# Nanobody substitutions against a Saprospiraceae DUF4252 protein

A tryptophan near the C-terminus, preceded by leucine and valine and followed by two arginines, marks the site on this target, a DUF4252 domain-containing protein from a Saprospiraceae bacterium. Beside it lie strands rich in aliphatic and aromatic side chains. The binder is a 117-residue nanobody, numbered sequentially rather than by an antibody scheme. All structures and effects on binding described here come from computation, not experiment.

Target sequence (possibly one domain of the protein): MRLLIFVISIILSCSPGYSQKYLKEFISDLKNTDEYSQWKIPTKVFKKEIKLGFKKSEIESNLNKVNSGINAVYEHNTEITDMEIEKITKIMEGYKKKMIKNDSFSEKLSLTNADENISVLTLEKNDMVTKILVLYQKKSEVRVYDFSTTIRKNEFDALVWRREFKKF

Starting nanobody: QVQLVESGGGLVQAGGSLRLSCAASGISVSFYIMAWYRQDPGKQRALVARIYYDGGTDYDDSVKGRFTISRDNAKNTVHLQMNSLKPEDTAVYYCNADRWWLGEDYWGQGTQVTVSS

Computed backbone of the complex, before any changes:
Amino acid sequence: MRLLIFVISIILSCSPGYSQKYLKEFISDLKNTDEYSQWKIPTKVFKKEIKLGFKKSEIESNLNKVNSGINAVYEHNTEITDMEIEKITKIMEGYKKKMIKNDSFSEKLSLTNADENISVLTLEKNDMVTKILVLYQKKSEVRVYDFSTTIRKNEFDALVWRREFKKF
Amino acid sequence: QVQLVESGGGLVQAGGSLRLSCAASGISVSFYIMAWYRQDPGKQRALVARIYYDGGTDYDDSVKGRFTISRDNAKNTVHLQMNSLKPEDTAVYYCNADRWWLGEDYWGQGTQVTVSS
């Protein structure tokens, strides 16, 4: 009786990480950079956005499920060249492609100019967005923002693109 | 070091037009949700118009068909074309740049729009 219960508990706890292999590898590489820091994103950032377009009660309950943000700098050199920045960009794009292909991330937004690259990726399960991942680069600085959520897909559009009124 | 500078406000008669401009420095407007807000005396700021990353827009019902928000990425500016102005449009108008997932929310100083009867 107790052995069967113990075996069930072990089996249920054994599969935590295989769905996010390349995200974990990317974070591990960031931890080996010259400057690495990790901080928690304040939930008040999300609450401010609700005031701008939606009934607060419809999406408010998911704002407190913010995980940590990660801030890392690949290189800390005032003499950084365009070629060195391009190497960092290629590293980030390589991990992004692997996350999409192998970790089941979907790319929802990609913005690029001379100074900044932003990618917004999601994990989705059924009609729910369960993770929002923001990959940010400015020159040699790389940031990863990791939000665990229980937001419906239509509410996600409202939070990120503010296109509430036509999609609901 | 981020600055949003509004211009183009002023006094105009009802039925007239104004074009508000917002010049940004320290950010690229293409990376932000850009908006115009208005503030009446003693009230909170209220959304007037918003432009998204893909160029999509939305408007408060009271200004639909009369106001147009636009973005010029090359000049790093955002505009509000205000046509068929009414006395009720009198307010201070603010430019806003927002990127909430990075915790960024910038405001200009405001420009006064006054519409006389």

Each trial modifies the best design so far and is compared with it.

## Trial 1: Y52D+R99L

Binder Y52, in CDR2, packs on target W161 and R162 and hydrogen-bonds to the R162 backbone. In CDR3, R99 forms a salt bridge with target E116 and touches I118. Replacing both is predicted to be strongly deleterious. The variant cannot be placed reliably on the target, and either substitution could be responsible.

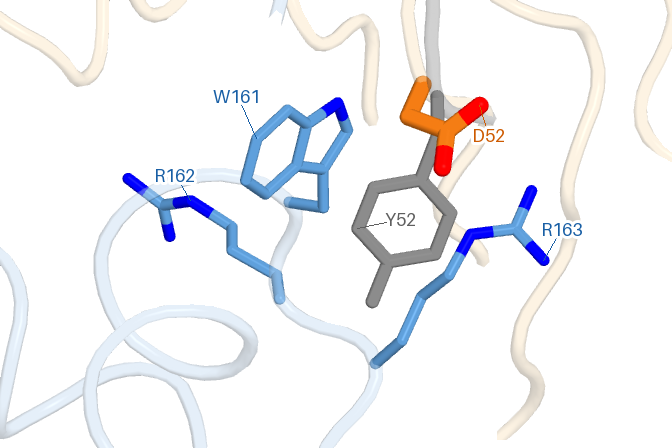
Y52D overlaid on the earlier pose near target W161, R162 and R163, with the old side chain gray, the new one orange and target residues blue. Throughout, dashed lines are the polar contacts of just the one model drawn; some don't hold up in repeat predictions, and the text doesn't count them.

## Trial 2: R50M

Binder R50, in CDR2, packs on target L52 and hydrogen-bonds to its backbone, but lies near the like charge of target R162. Methionine here is predicted to be neutral and is not kept. M50 and binder D58 now touch target I59, while binder Q44 reaches target K51. New packing and reduced repulsion may offset the lost hydrogen bond.

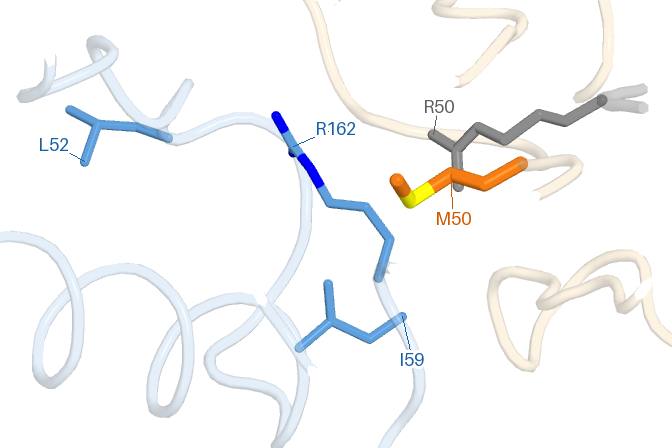
R50M with target L52, I59 and R162.

## Trial 3: F31H+G103V

In CDR1, binder F31 rests on target L111, T112, N113, E116 and I118, whereas G103 in CDR3 only grazes target V45. The predicted effect is strongly deleterious, and no dependable binding mode emerges. Histidine may be too polar for its patch, or valine may restrict CDR3; this trial cannot separate them.

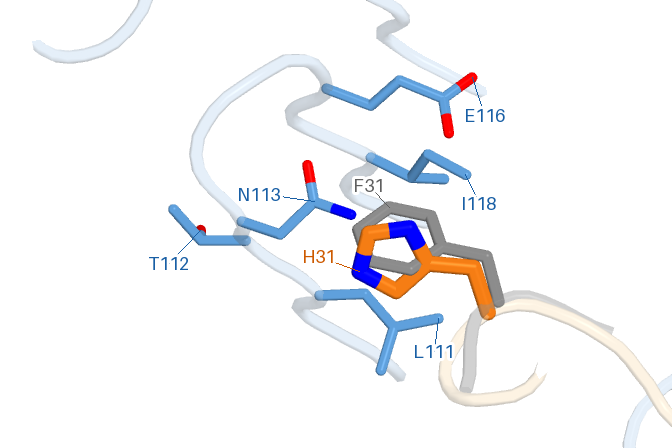
F31H overlaid on the earlier pose beside target L111, T112, N113, E116 and I118.

## Trial 4: D98S

Binder D98, in CDR3, forms a salt bridge with target R162 while sitting near the negative charge of target E49. Serine is predicted to be deleterious. The variant's placement is uncertain, but the result suggests that the salt bridge outweighs the repulsion.

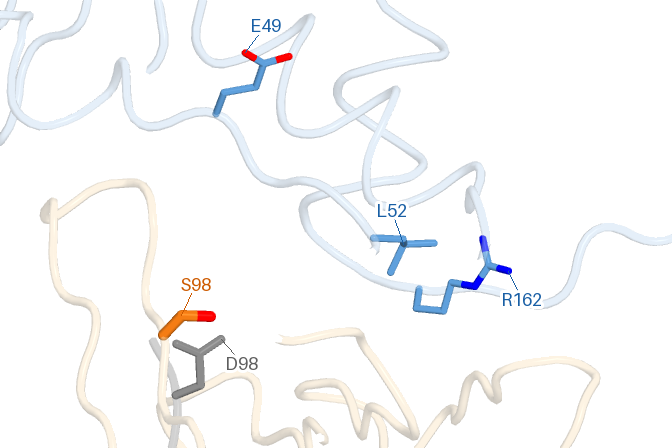
D98S with target E49, L52 and R162.

## Trial 5: D98Q

Glutamine, longer and uncharged, replaces the same binder aspartate that pairs with target R162. This substitution is predicted to be strongly deleterious, again without a settled pose. Both uncharged replacements fare poorly, which points to a need for the carboxylate. Glutamine's length may add a steric cost.

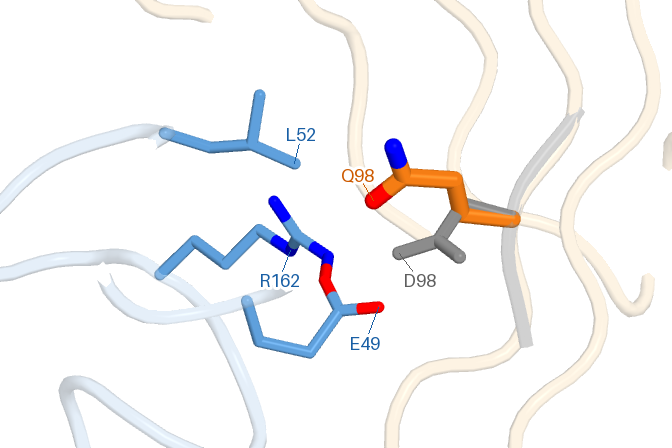
D98Q overlaid on the earlier pose near target E49, L52 and R162.

## Trial 6: W101N

Binder W101, in CDR3, packs against target L109, V134 and V160. A deleterious effect is predicted for asparagine, with no trustworthy model of the complex. A small amide probably leaves this hydrophobic surface poorly covered and finds no polar partner.

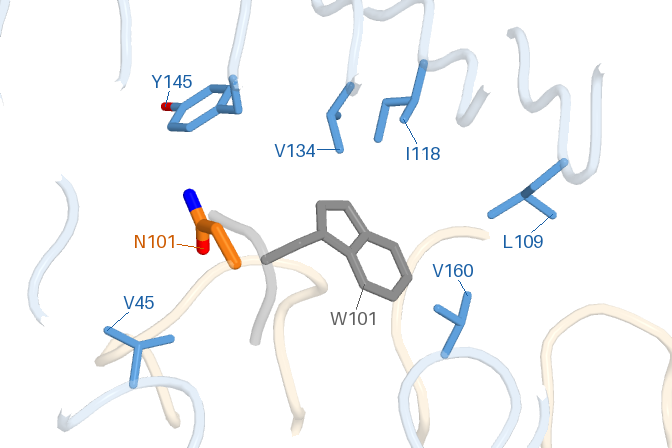
W101N overlaid on the earlier pose among target L109, I118, V134 and V160.

## Trial 7: R50D

This trial reverses the charge of binder R50, which contacts target L52 and lies near R162. Aspartate is predicted to be deleterious, and the binding mode becomes uncertain. Since methionine is tolerated, losing arginine is unlikely to be the whole cause. A short charged group may simply suit the nonpolar surroundings poorly, despite the nearby positive charge.

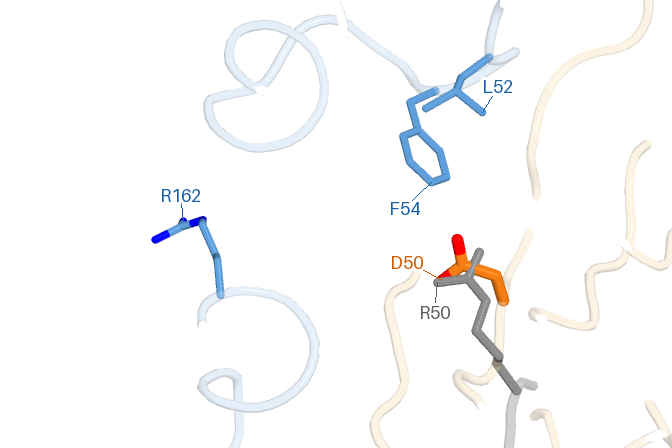
R50D with target L52, F54 and R162.

## Trial 8: R50L+L102M

Leucine replaces binder R50 at its contact with target L52, and methionine replaces L102, a CDR3 residue lying on target Y136 and Y145. Together they are predicted to be beneficial, and both are carried forward. The pose shifts: L50 and binder D58 touch target I59, while M102 retains both tyrosines. Less repulsion from target R162 and a more flexible fit against the rings may contribute, but neither substitution is isolated.

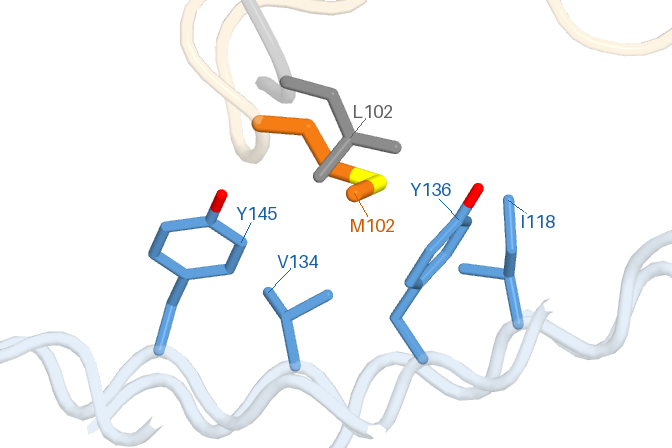
L102M with target I118, V134, Y136 and Y145.

## Trial 9: F31Y

Tyrosine adds a hydroxyl to binder F31, which lies against target L111 through N113, E116 and I118. The addition is predicted to be strongly deleterious and leaves no convincing pose. The site may lack room for the hydroxyl, or bury it without a hydrogen-bond partner.

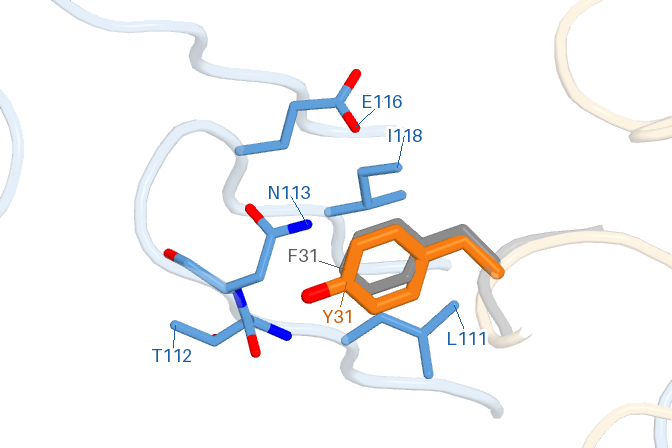
F31Y overlaid on the earlier pose beside target L111, T112, N113, E116 and I118.

## Trial 10: W101R+E104L

In the best design so far, binder W101 touches target L109, V120, V134 and F147; E104, also in CDR3, makes no consistent contact. The pair is predicted to be strongly deleterious, and its position on the target is unresolved. Burying a charge among hydrophobic residues is a plausible cause, although E104L may also contribute.

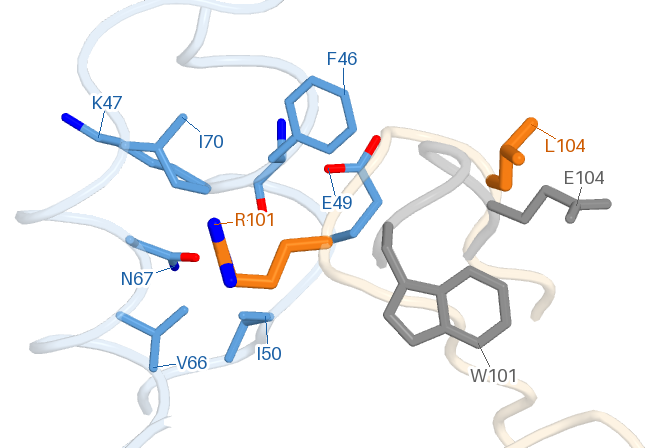
W101R+E104L overlaid on the earlier pose, with target F46, K47, E49, I50 and I70.

## Trial 11: F31N

Asparagine replaces the ring of binder F31 on the patch that includes target L111 and I118. The prediction is strongly deleterious, with no reliable placement. Alongside the tyrosine result, this suggests that the patch favors a nonpolar ring of closely matched size.

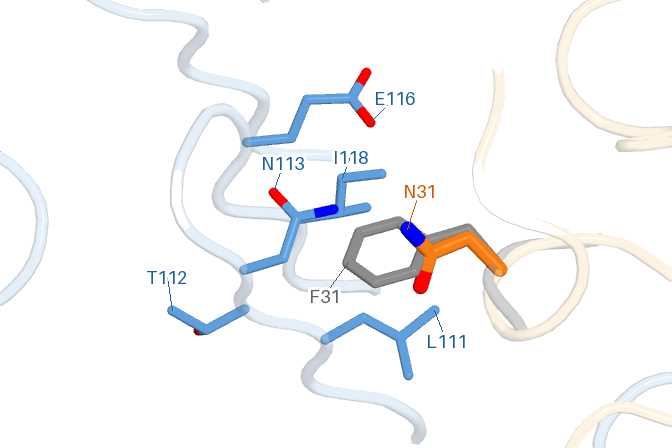
F31N overlaid on the earlier pose beside target L111, T112, N113, E116 and I118.

## Trial 12: I33V

Binder I33, in CDR1, now makes only marginal contact with target L159. Shortening it by one carbon is predicted to be deleterious. V33 touches target R162, binder W100 exchanges target F156 for F46, and binder W101 loses target V120. Isoleucine may therefore act indirectly, by supporting the position of CDR3.

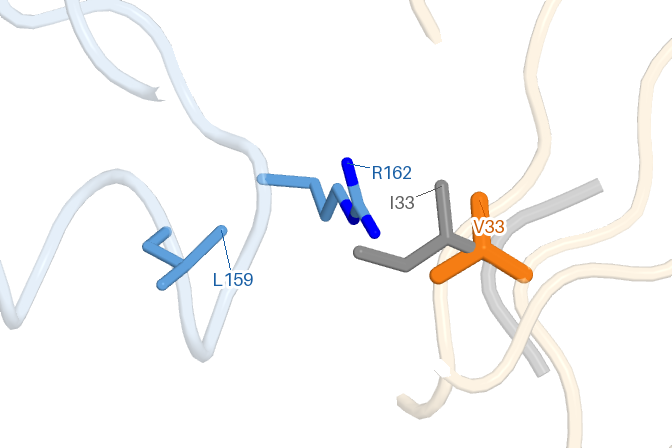
I33V with target L159 and R162.

## Trial 13: M102G

Glycine removes the side chain of binder M102, which lies across target Y136 and Y145. A strongly deleterious effect is predicted, and no well-defined complex results. The tyrosines presumably lose their nonpolar partner, and the loop may also become too flexible.

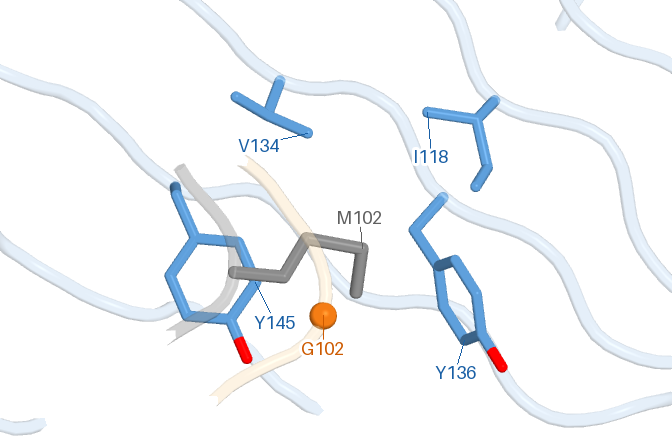
M102G overlaid on the earlier pose near target I118, V134, Y136 and Y145.

## Trial 14: W101F

A smaller aromatic ring replaces binder W101 against target L109, V120, V134 and F147. Phenylalanine is predicted to be beneficial and joins the best design so far. F101 keeps the first three contacts and trades F147 for I118. Elsewhere, binder D54 gains target W161, binder W100 gains target F46, and binder D58 loses target I59. The compact, wholly nonpolar ring probably fits these aliphatic residues better than the indole does.

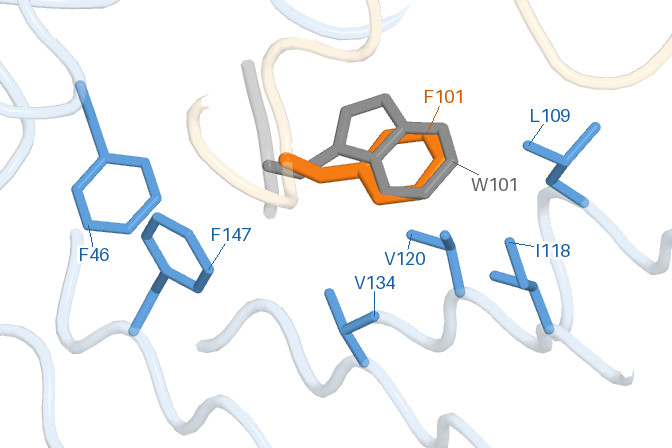
W101F with target L109, I118, V120, V134 and F147.

## Trial 15: Y52G+E104L

Binder Y52 packs on target W161 and R162, while binder E104 still has no steady partner. This combination is predicted to be strongly deleterious, and its pose is in doubt. Glycine offers no side chain to meet W161, but E104L is never tested alone, so the cause remains ambiguous.

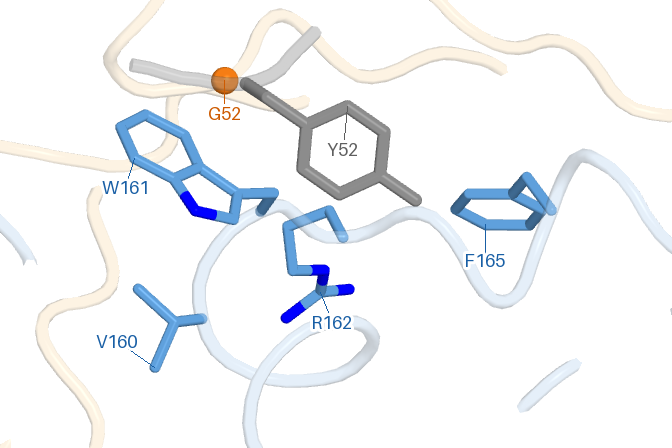
Y52G with target V160, W161, R162 and F165.

## Trial 16: Y53R

Binder Y53, in CDR2, covers target L109, L111 and V160. Arginine in its place is predicted to be strongly deleterious. No credible pose is found, plausibly because a charged group is a poor partner for three aliphatic side chains.

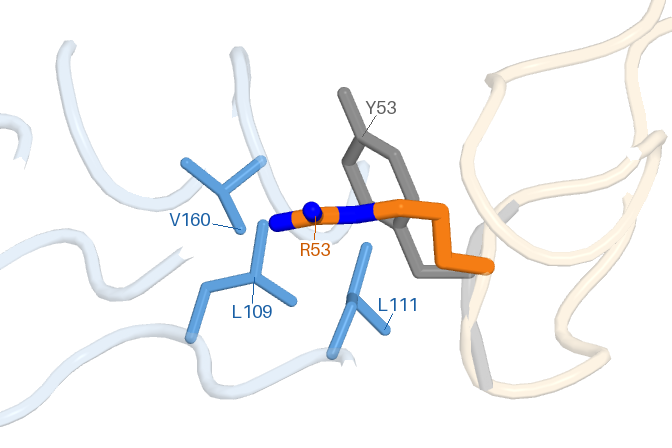
Y53R overlaid on the earlier pose near target L109, L111 and V160.

## Trial 17: F101R

Arginine replaces binder F101, which sits among target L109, I118, V120 and V134. The predicted outcome is strongly deleterious, with the binding mode undetermined. Without E104L alongside it, arginine is still unfavorable, supporting the inference that this pocket disfavors polar and charged groups.

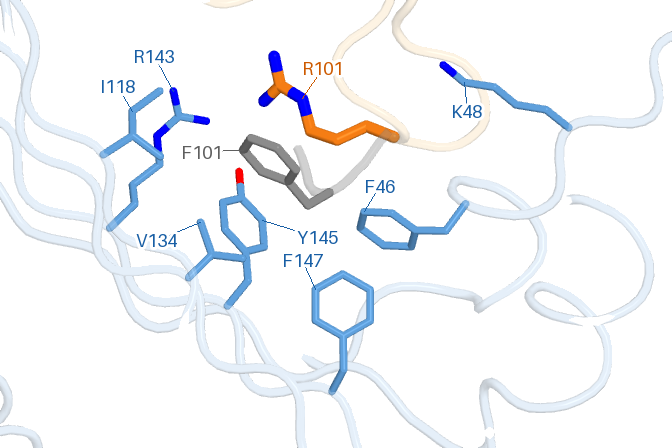
F101R overlaid on the earlier pose, with target I118, V134, R143, Y145 and F147.

## Trial 18: Y52N

A small amide replaces the ring of binder Y52, which rests on target W161 and R162. Asparagine is predicted to be beneficial and is kept. N52 packs on W161 and hydrogen-bonds to its backbone. Salt bridges present in the starting design reappear, linking binder D54, D98 and D105 to target R163, R162 and K48, respectively, although binder W100 loses target F46.

The shorter side chain may let these charges approach while anchoring CDR2. Glycine lacks such an amide and aspartate cannot normally donate a side-chain hydrogen bond, but both were tested only with a second substitution.

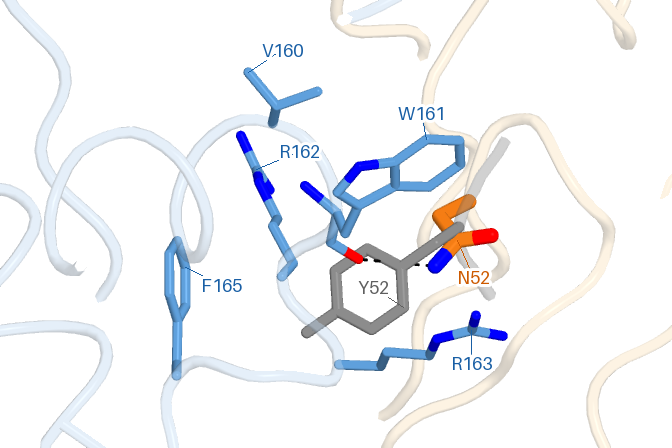
Y52N with target V160, W161, R162, R163 and F165.

## R50L+Y52N+W101F+L102M combined

The best design overall carries these four substitutions. It is predicted to be a large improvement on the starting nanobody, and its interface is modelled with confidence.

Final nanobody: QVQLVESGGGLVQAGGSLRLSCAASGISVSFYIMAWYRQDPGKQRALVALINYDGGTDYDDSVKGRFTISRDNAKNTVHLQMNSLKPEDTAVYYCNADRWFMGEDYWGQGTQVTVSS

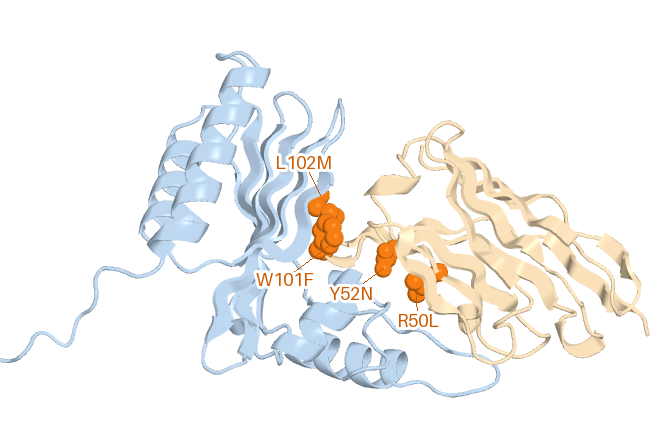
The final complex, with the target pale blue, the binder pale orange and side chains that differ from the start as orange spheres.

## What the predictions favor at this site

The predictions favor a hydrophobic center supplied largely by CDR3. Binder position 101 suits phenylalanine against target L109, I118, V120 and V134, and position 102 suits a nonpolar chain such as methionine on target Y136 and Y145. Binder W100, never varied, covers target F147, F156 and L159. Beside these, binder F31 and Y53 cover the region around target L111, and position 33 favors isoleucine over valine.

Near target W161, asparagine is favored at binder position 52 for its backbone hydrogen bond. Position 50 accommodates a nonpolar chain, with leucine finally packing on target R162.

Complementary charges surround this center. The best supported is binder D98, which pairs with target K48 and R162. Binder D54, D58, D61 and D105 meet target R163, K166, K55 and K48, and binder R99 meets target E116, though none of these is tested individually.

The predictions argue against tyrosine or asparagine at binder position 31, aspartate at 50, arginine at 53, loss of the charge at 98, polar or charged groups at 101, and glycine at 102.